User: What chemical problem does a binder face on this HTH cro/C1-type domain-containing protein from an unclassified Desulfobulbaceae bacterium? The starting design is a 64-residue minibinder.

Target: MNLQTINDINGKAEYVLIPVQVFEALKEQIEDELAGLEAWADQEEDFVNFDPADYVENPVALARIQAQVKQIDLARHMKVTQSYISKLEHADHVSDEAMQKISAALREMRRS

Starting binder: SYSIKEAIIEAADFYLELGEILTIKFKIEYDEEKDVDILYLIADYEVDGEIYRSFFAFIVDLEN

This is the structural model for those sequences.
Amino acid sequence: MNLQTINDINGKAEYVLIPVQVFEALKEQIEDELAGLEAWADQEEDFVNFDPADYVENPVALARIQAQVKQIDLARHMKVTQSYISKLEHADHVSDEAMQKISAALREMRRS
Amino acid sequence: SYSIKEAIIEAADFYLELGEILTIKFKIEYDEEKDVDILYLIADYEVDGEIYRSFFAFIVDLEN
Repeated sequence: MNLQTINDINGKAEYVLIPVQVFEALKEQIEDELAGLEAWADQEEDFVNFDPADYVENPVALARIQAQVKQIDLARHMKVTQSYISKLEHADHVSDEAMQKISAALREMRRS
Repeated sequence: SYSIKEAIIEAADFYLELGEILTIKFKIEYDEEKDVDILYLIADYEVDGEIYRSFFAFIVDLEN
């Protein structure tokens, strides 16, 4: 029996889908292993906290991520497609006019 | 393989589509068996008042 996987962007399996009946049968062991993974993840001396905004160079993407607004929600507010927002965030240059509209939209969304 | 920047940008976009990022952190470990550097990326995020944790691992190029 082959199980379905969800792969990372390298094509390597990251998650495996199992029937819920199998999960329930193994629940205690699965929860024990997850607790171990949680403990490893909570070792603060081994991990570096970071702000993803420090690594984003495109000004539209930076402004949106700093506002914690989803691309789809920004697009809906501005009455454009999500694809339009994605293209702006991947462009080498963003016009001052486009940036002004994005900034205004984000300010409007954060006031609520 | 990825640069560290590429991995971080991909994670930020992914988590913002899922919910509000509460914390995000990484560490880099060398896997001696595979002779690669691995960036482990962990985010805590909130959806409708519930907190979730996501785990990613990326093979990265440390030349930068």

Advisor: It must cover oily side chains scattered among charged ones, many of them on loops. The target's Phe47, Val48 and Phe50 lie in an acidic loop with backbone available for hydrogen bonding, while its Pro52, Tyr55 and Ile65 offer nonpolar surface on helices. The starting binder lays its first strand along that loop and its helix against those helical residues. Every structure and outcome here is predicted, not measured.

User: What happens with p.Leu18Phe, p.Phe26Val and p.Arg53Leu?

Advisor: The modelled interface deteriorates relative to the starting design, our initial reference, and the variant has no reliable placement. Binder Phe26, on the first strand, touches target Val48 and Phe50, which valine may be too short to cover. Leucine also cannot make the salt bridges from binder Arg53 to target Glu38 and Asp42. Binder Leu18 has no steady contact to lose.

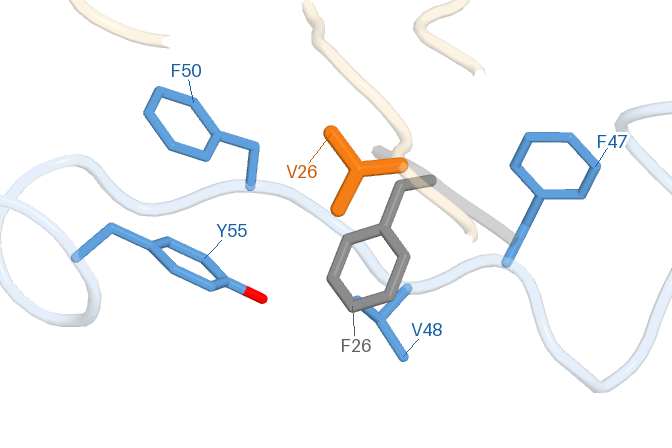
Position 26 in p.Phe26Val beside target Phe47, Val48, Phe50 and Tyr55, with the old side chain gray, the new one orange and target residues blue. Throughout, dashed lines are the polar contacts of just the one model drawn; a bond that most other predictions lack is treated as absent in the text.

User: How about p.Tyr2Met, p.Gly19Tyr and p.Lys25Leu?

Advisor: This variant is expected to be a weaker binder, with an uncertain pose. Binder Lys25 hydrogen-bonds to the backbone of target Ala41, which a leucine side chain cannot do, and binder Tyr2 rests against target Ile9. Replacing the binder's loop residue Gly19 might also strain its fold. Any of these could be responsible.

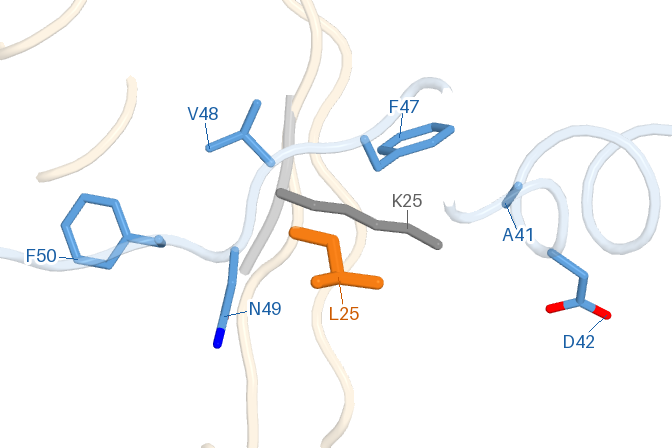
The p.Lys25Leu site, with target Ala41, Phe47 and Asn49.

User: And p.Ile8Val with p.Glu20Lys?

Advisor: The modelled interface improves, and this becomes the reference. On the binder's helix, Val8 keeps target Phe50 but loses Pro52 and Tyr55. Binder Ile9 now meets target Val56, and binder Phe26 reaches target Tyr55, so the smaller residue may let its neighbors settle differently. Binder position 20 only grazes target Gln68 either way, though its new positive charge could suit an acidic target.

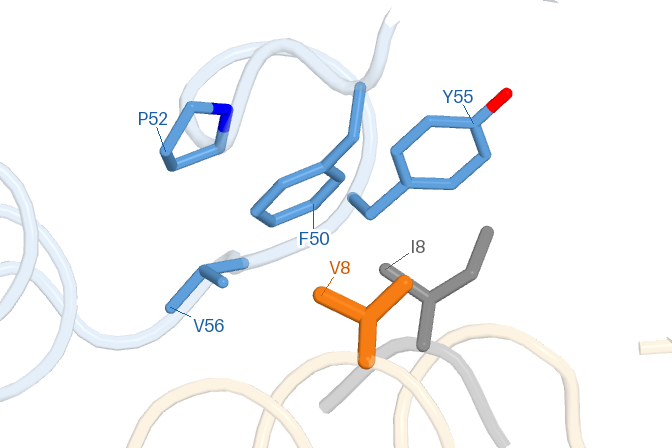
The p.Ile8Val site, with target Phe50, Pro52, Tyr55 and Val56.

User: What do p.Lys25Phe, p.Phe26Tyr and p.Phe55Tyr do?

Advisor: The modelled interface deteriorates sharply, leaving no dependable pose. Binder Phe26 lies against target Val48, Phe50 and Tyr55, and binder Phe55 against target Leu37 and Ala41. Adding hydroxyls there may bury polar groups without partners. Phenylalanine at binder position 25 also forfeits lysine's hydrogen bond.

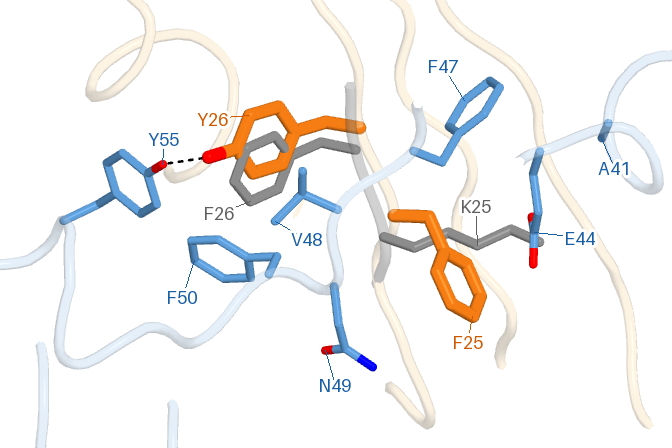
The p.Phe26Tyr and p.Lys25Phe sites, with target Phe47, Val48, Phe50 and Tyr55.

User: What about p.Val8Ile, p.Lys25Ser and p.Phe55Glu?

Advisor: A weaker binder is expected, and its position is unresolved. Binder position 8 returns to isoleucine, serine offers less surface to target Phe47 than lysine, and glutamate brings charge to the nonpolar contact with target Leu37 and Ala41. Their effects cannot be separated.

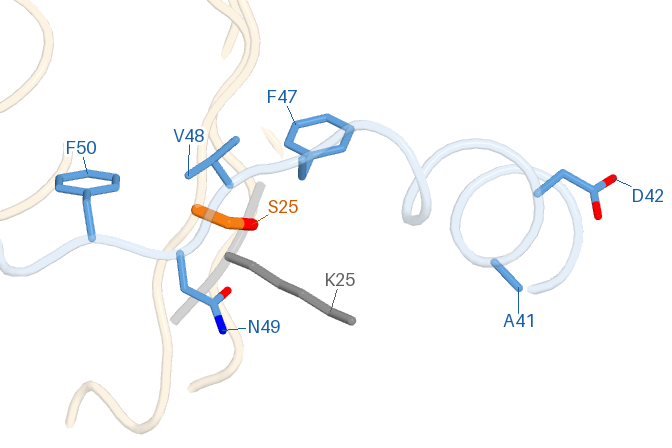
The p.Lys25Ser site, with target Ala41, Phe47 and Asn49.

User: And p.Phe55Lys with p.Ile59Gln?

Advisor: The modelled interface deteriorates, with no trustworthy pose. Both mutations lie on the binder's third strand. Lysine, like glutamate, may be a poor substitute for the ring against target Leu37 and Ala41. Binder Ile59 makes no steady target contact, so any cost there might come through the fold.

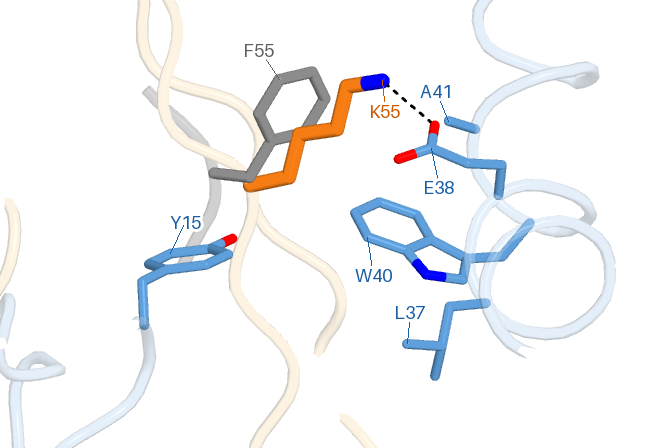
The p.Phe55Lys site, with target Tyr15, Leu37, Trp40 and Ala41.

User: How do p.Leu16Phe, p.Ile21Met and p.Ile42Leu fare?

Advisor: Together they are expected to give a much weaker binder, which cannot be placed reliably. In the reference, binder Leu16 touches target Gln68, the backbone of binder Ile21 hydrogen-bonds to it, and binder Ile42 meets target Trp40, Ala41 and Phe47. All the replacements are hydrophobic, so shape may matter, as may losing the beta-branched isoleucines that favor strands.

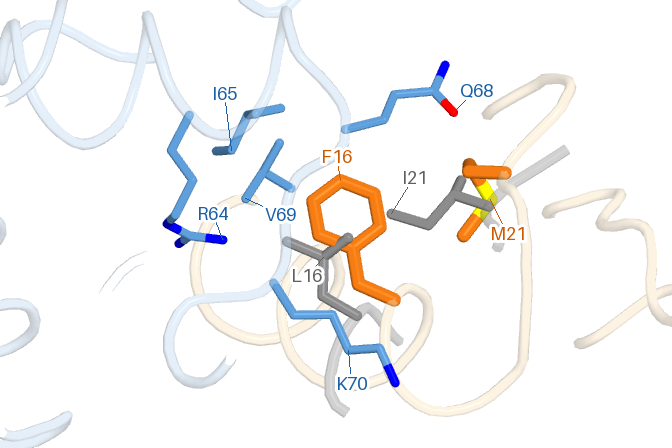
The p.Leu16Phe and p.Ile21Met sites, with target Ile65, Gln68, Val69 and Lys70.

User: What follows from p.Leu16Ile, p.Ile24Gly and p.Arg53Asp?

Advisor: The modelled interface deteriorates greatly, and no clear pose emerges. Binder Ile24 holds target Phe50 through both backbone and side chain; glycine removes that side chain and could loosen the strand. Aspartate puts negative charge where binder Arg53 pairs with target Glu38 and Asp42. These changes obscure the effect of binder Ile16.

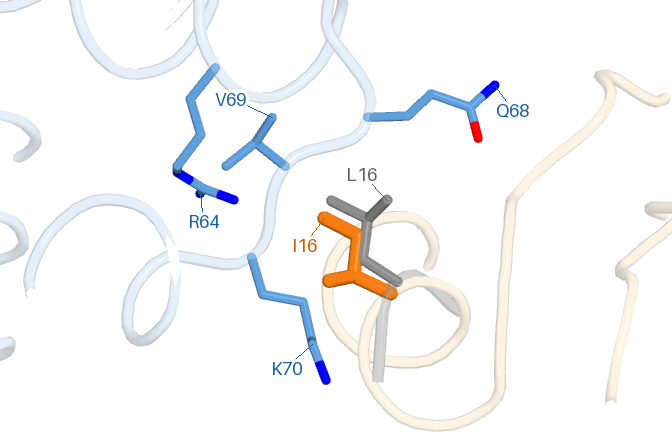
The p.Leu16Ile site, with the variant laid onto the earlier design's pose beside target Arg64, Gln68, Val69 and Lys70.

User: What about p.Ile21Leu with p.Phe26Ile?

Advisor: Expect a much weaker binder, again without a settled pose. Isoleucine at binder position 26 branches near the backbone and may not span target Val48, Phe50 and Tyr55 as the ring does. Binder Ile21 bonds to target Gln68 through its backbone, so leucine's effect there is unclear.

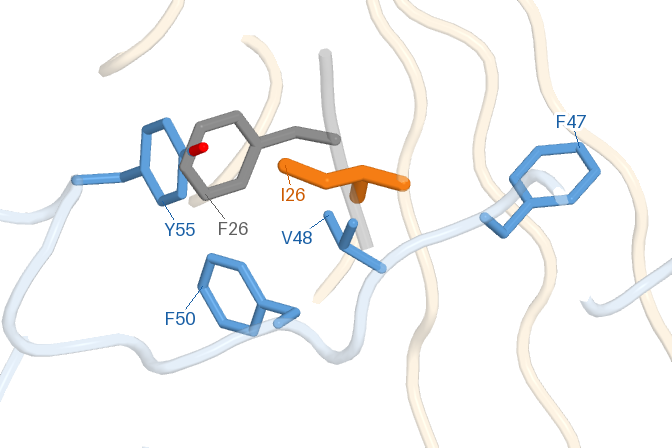
The p.Phe26Ile site, with target Val48, Phe50 and Tyr55.

User: And p.Lys5Phe, p.Glu10Asn and p.Phe26Leu?

Advisor: The modelled interface deteriorates, and the docking is uncertain. Phenylalanine cannot keep the salt bridge from binder Lys5 to target Glu57, and asparagine shortens the helix residue touching target Ile9. Leucine at binder position 26 stays oily but may lack reach.

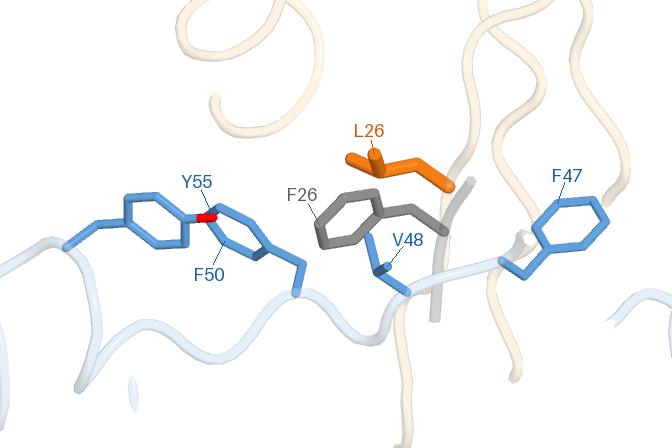
The p.Phe26Leu site, with target Val48, Phe50 and Tyr55.

User: What happens with p.Ala12Leu, p.Leu16Ile and p.Phe26Met?

Advisor: The modelled interface improves greatly, making this the reference. Binder Leu12 reaches target Pro52 as well as Ile65. Binder Ile16 touches target Ile65, Gln68, Val69 and Lys70, where leucine met only Gln68. Binder Met26, long and flexible, keeps target Phe50, Tyr55 and the backbone bond to Val48. Fuller packing along the helix plausibly outweighs the lost hydrogen bonds from binder Ile24 and Lys25, though no mutation is tested alone.

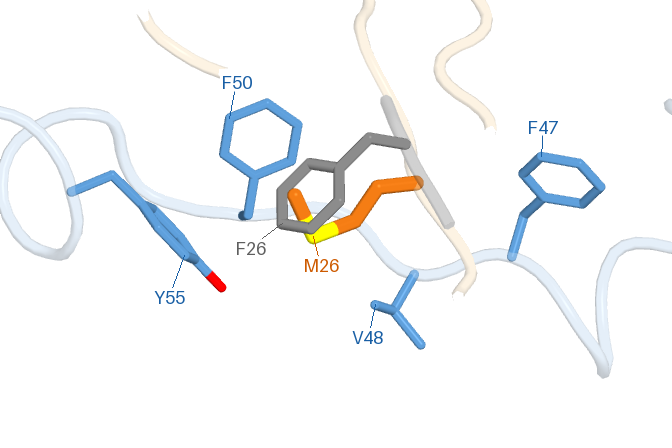
The p.Phe26Met site, with target Val48, Phe50 and Tyr55.

User: How about p.Ile16Gln, p.Leu41Tyr and p.Ile42Lys?

Advisor: This is expected to be a far weaker binder, with no convincing placement. Glutamine puts a polar amide where binder Ile16 meets target Ile65 and Val69. On the binder's second strand, tyrosine may crowd target Phe50, and lysine brings charge beside target Ala41 and Phe47.

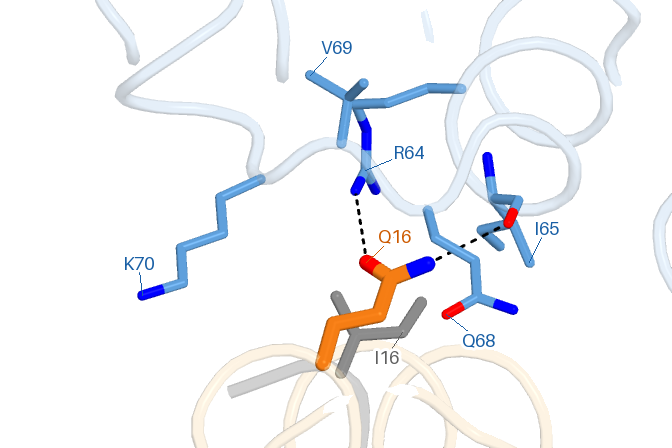
The p.Ile16Gln site, with target Ile65, Gln68, Val69 and Lys70.

User: And p.Ile24Leu, p.Lys25Ala and p.Glu46Leu?

Advisor: A stronger binder is expected, and it takes over as the reference. In a shifted pose, binder Leu24 restores the backbone hydrogen bond with target Phe50 and reaches Pro52. Binder Ala25 keeps target Phe47 while giving up lysine's salt bridge to Glu44 and its contacts with Val48 and Asn49. Better strand pairing may compensate. Binder position 46 has no steady contact before or after.

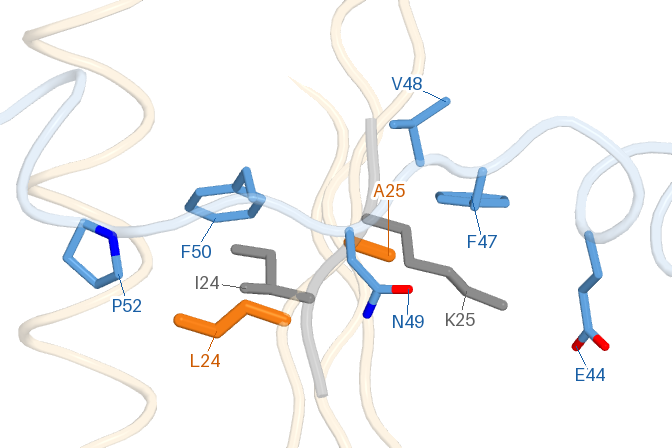
The p.Lys25Ala and p.Ile24Leu sites, with target Glu44, Phe47, Phe50 and Pro52.

User: What do p.Ile16Leu and p.Met26Phe do?

Advisor: The modelled interface deteriorates markedly. Both restore starting residues, and the pose moves. Binder Leu16 keeps target Ile65 and Gln68 but loses Val69 and Lys70, while binder Phe26 has the same partners as methionine. Binder Ile9 also leaves target Val56. The contacts suggest that isoleucine's shape matters, though the ring could contribute to the shift.

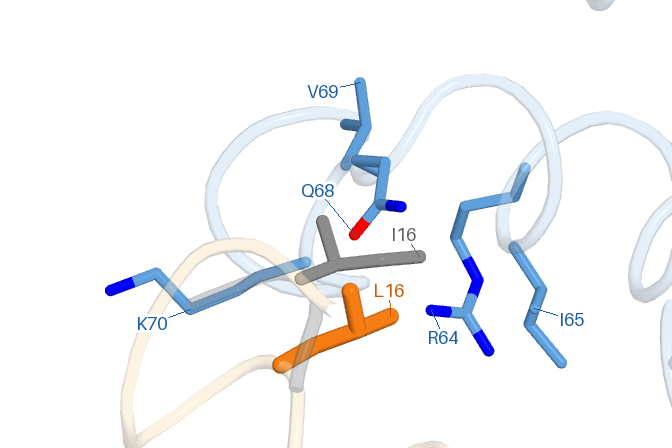
The p.Ile16Leu site, with target Ile65, Gln68, Val69 and Lys70.

User: What about p.Ile16Val with p.Arg53Met?

Advisor: The variant is expected to be a much weaker binder. Binder Val16 keeps isoleucine's partners, but methionine loses the salt bridge that binder Arg53 now makes with target Glu44. As the pose shifts, the binder's helix also loses contacts from Lys5 to target Tyr55 and from Ile9 to target Val56. Either the missing charge or valine's smaller bulk could be responsible.

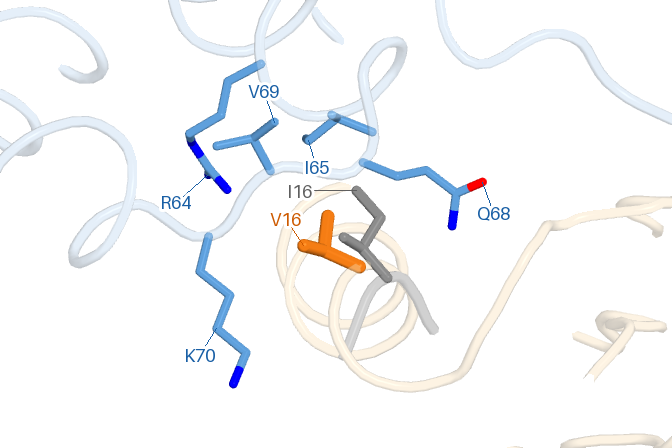
The p.Ile16Val site, with the old binder laid onto the new pose beside target Ile65, Gln68, Val69 and Lys70.

User: How do p.Val8Tyr, p.Phe14Tyr and p.Ala25Val fare?

Advisor: The modelled interface deteriorates severely, without a reliable pose. Binder Val8 sits against target Phe50 and Tyr55, where a tyrosine ring may not fit. Valine also adds bulk beside target Phe47, while binder Phe14 has no steady target contact.

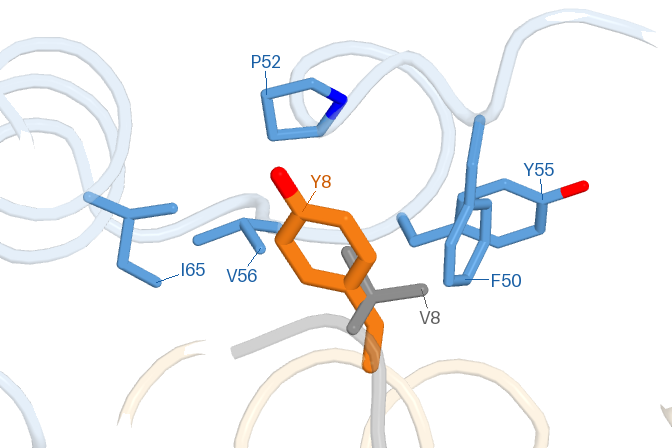
The p.Val8Tyr site, with target Phe50, Pro52 and Tyr55.

User: And p.Leu41Val, p.Ile42Arg and p.Phe58Tyr?

Advisor: The modelled interface improves, and the reference is updated. The pose shifts, yet binder Val41 still touches target Phe50, binder Arg42 still touches target Phe47, and binder position 58 remains without steady contact. The contacts therefore leave the gain unexplained. Valine favors strands and arginine can lie against aromatic rings, but these are only possibilities.

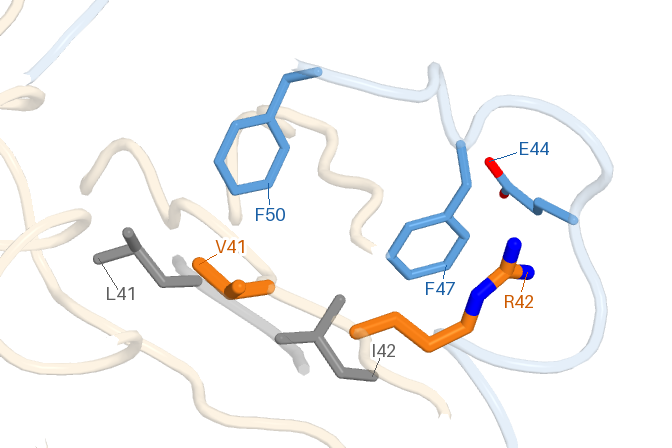
The p.Leu41Val and p.Ile42Arg sites, with target Glu44, Phe47 and Phe50.

User: What happens with p.Ser1Gln, p.Ile9Val and p.Lys27Pro?

Advisor: A far weaker binder is expected, with an unresolved pose. Binder Lys27 forms a salt bridge with target Glu44 and lies against Asp46 and Phe47. Proline removes that charge and may distort the strand beside binder Met26. Valine could also fall short of target Val56, while binder Ser1 has no steady contact.

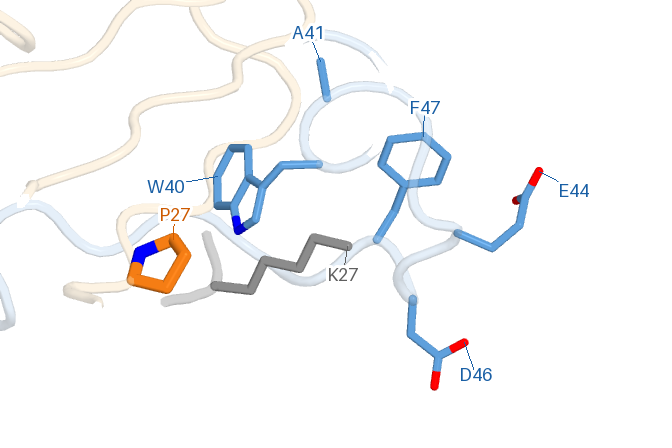
The p.Lys27Pro site, with target Glu44, Asp46 and Phe47.

User: Which design is best overall?

Advisor: The variant that adds p.Leu41Val, p.Ile42Arg and p.Phe58Tyr to the earlier retained mutations. It is expected to be a much stronger binder than the start, and its interface is predicted with confidence.

Final binder: SYSIKEAVIEALDFYIELGKILTLAMKIEYDEEKDVDILYVRADYLVDGEIYRSFFAYIVDLEN

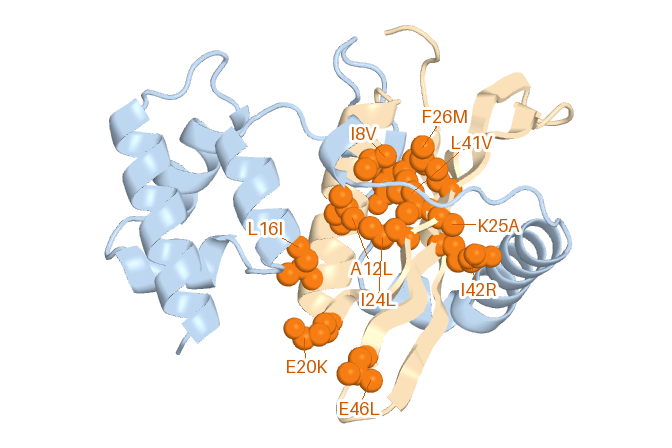
The final complex, with the target pale blue, the binder pale orange and side chains that differ from the start as orange spheres.

User: What does this target want from a binder?

Advisor: The predictions favor a strand paired with the target's loop, flanked by fitted hydrophobic side chains. Binder Leu24 and Met26 make backbone bonds to target Phe50 and Val48. Together with the binder's compact Val8 and Val41, they also surround the Phe50 ring. Binder Ala25, Tyr40, Arg42 and Phe55 cover target Phe47.

Along the binder's helix, the predictions favor aliphatic residues: Ile9 against target Val56, Leu12 against target Pro52 and Ile65, and Ile16 against target Ile65 and Gln68 through Lys70. Complementary charges border these patches, with binder Lys5, Asp13, Glu17 and Lys27 pairing with target Glu57, Arg64, Lys70 and Glu44, respectively.

They disfavor variants with a large ring at binder position 8, departures from isoleucine at 16, shorter aliphatic residues or tyrosine at 26, charge at 55, or glycine or proline in the pairing strand. Since mutations always come in groups, each single-position preference remains an inference.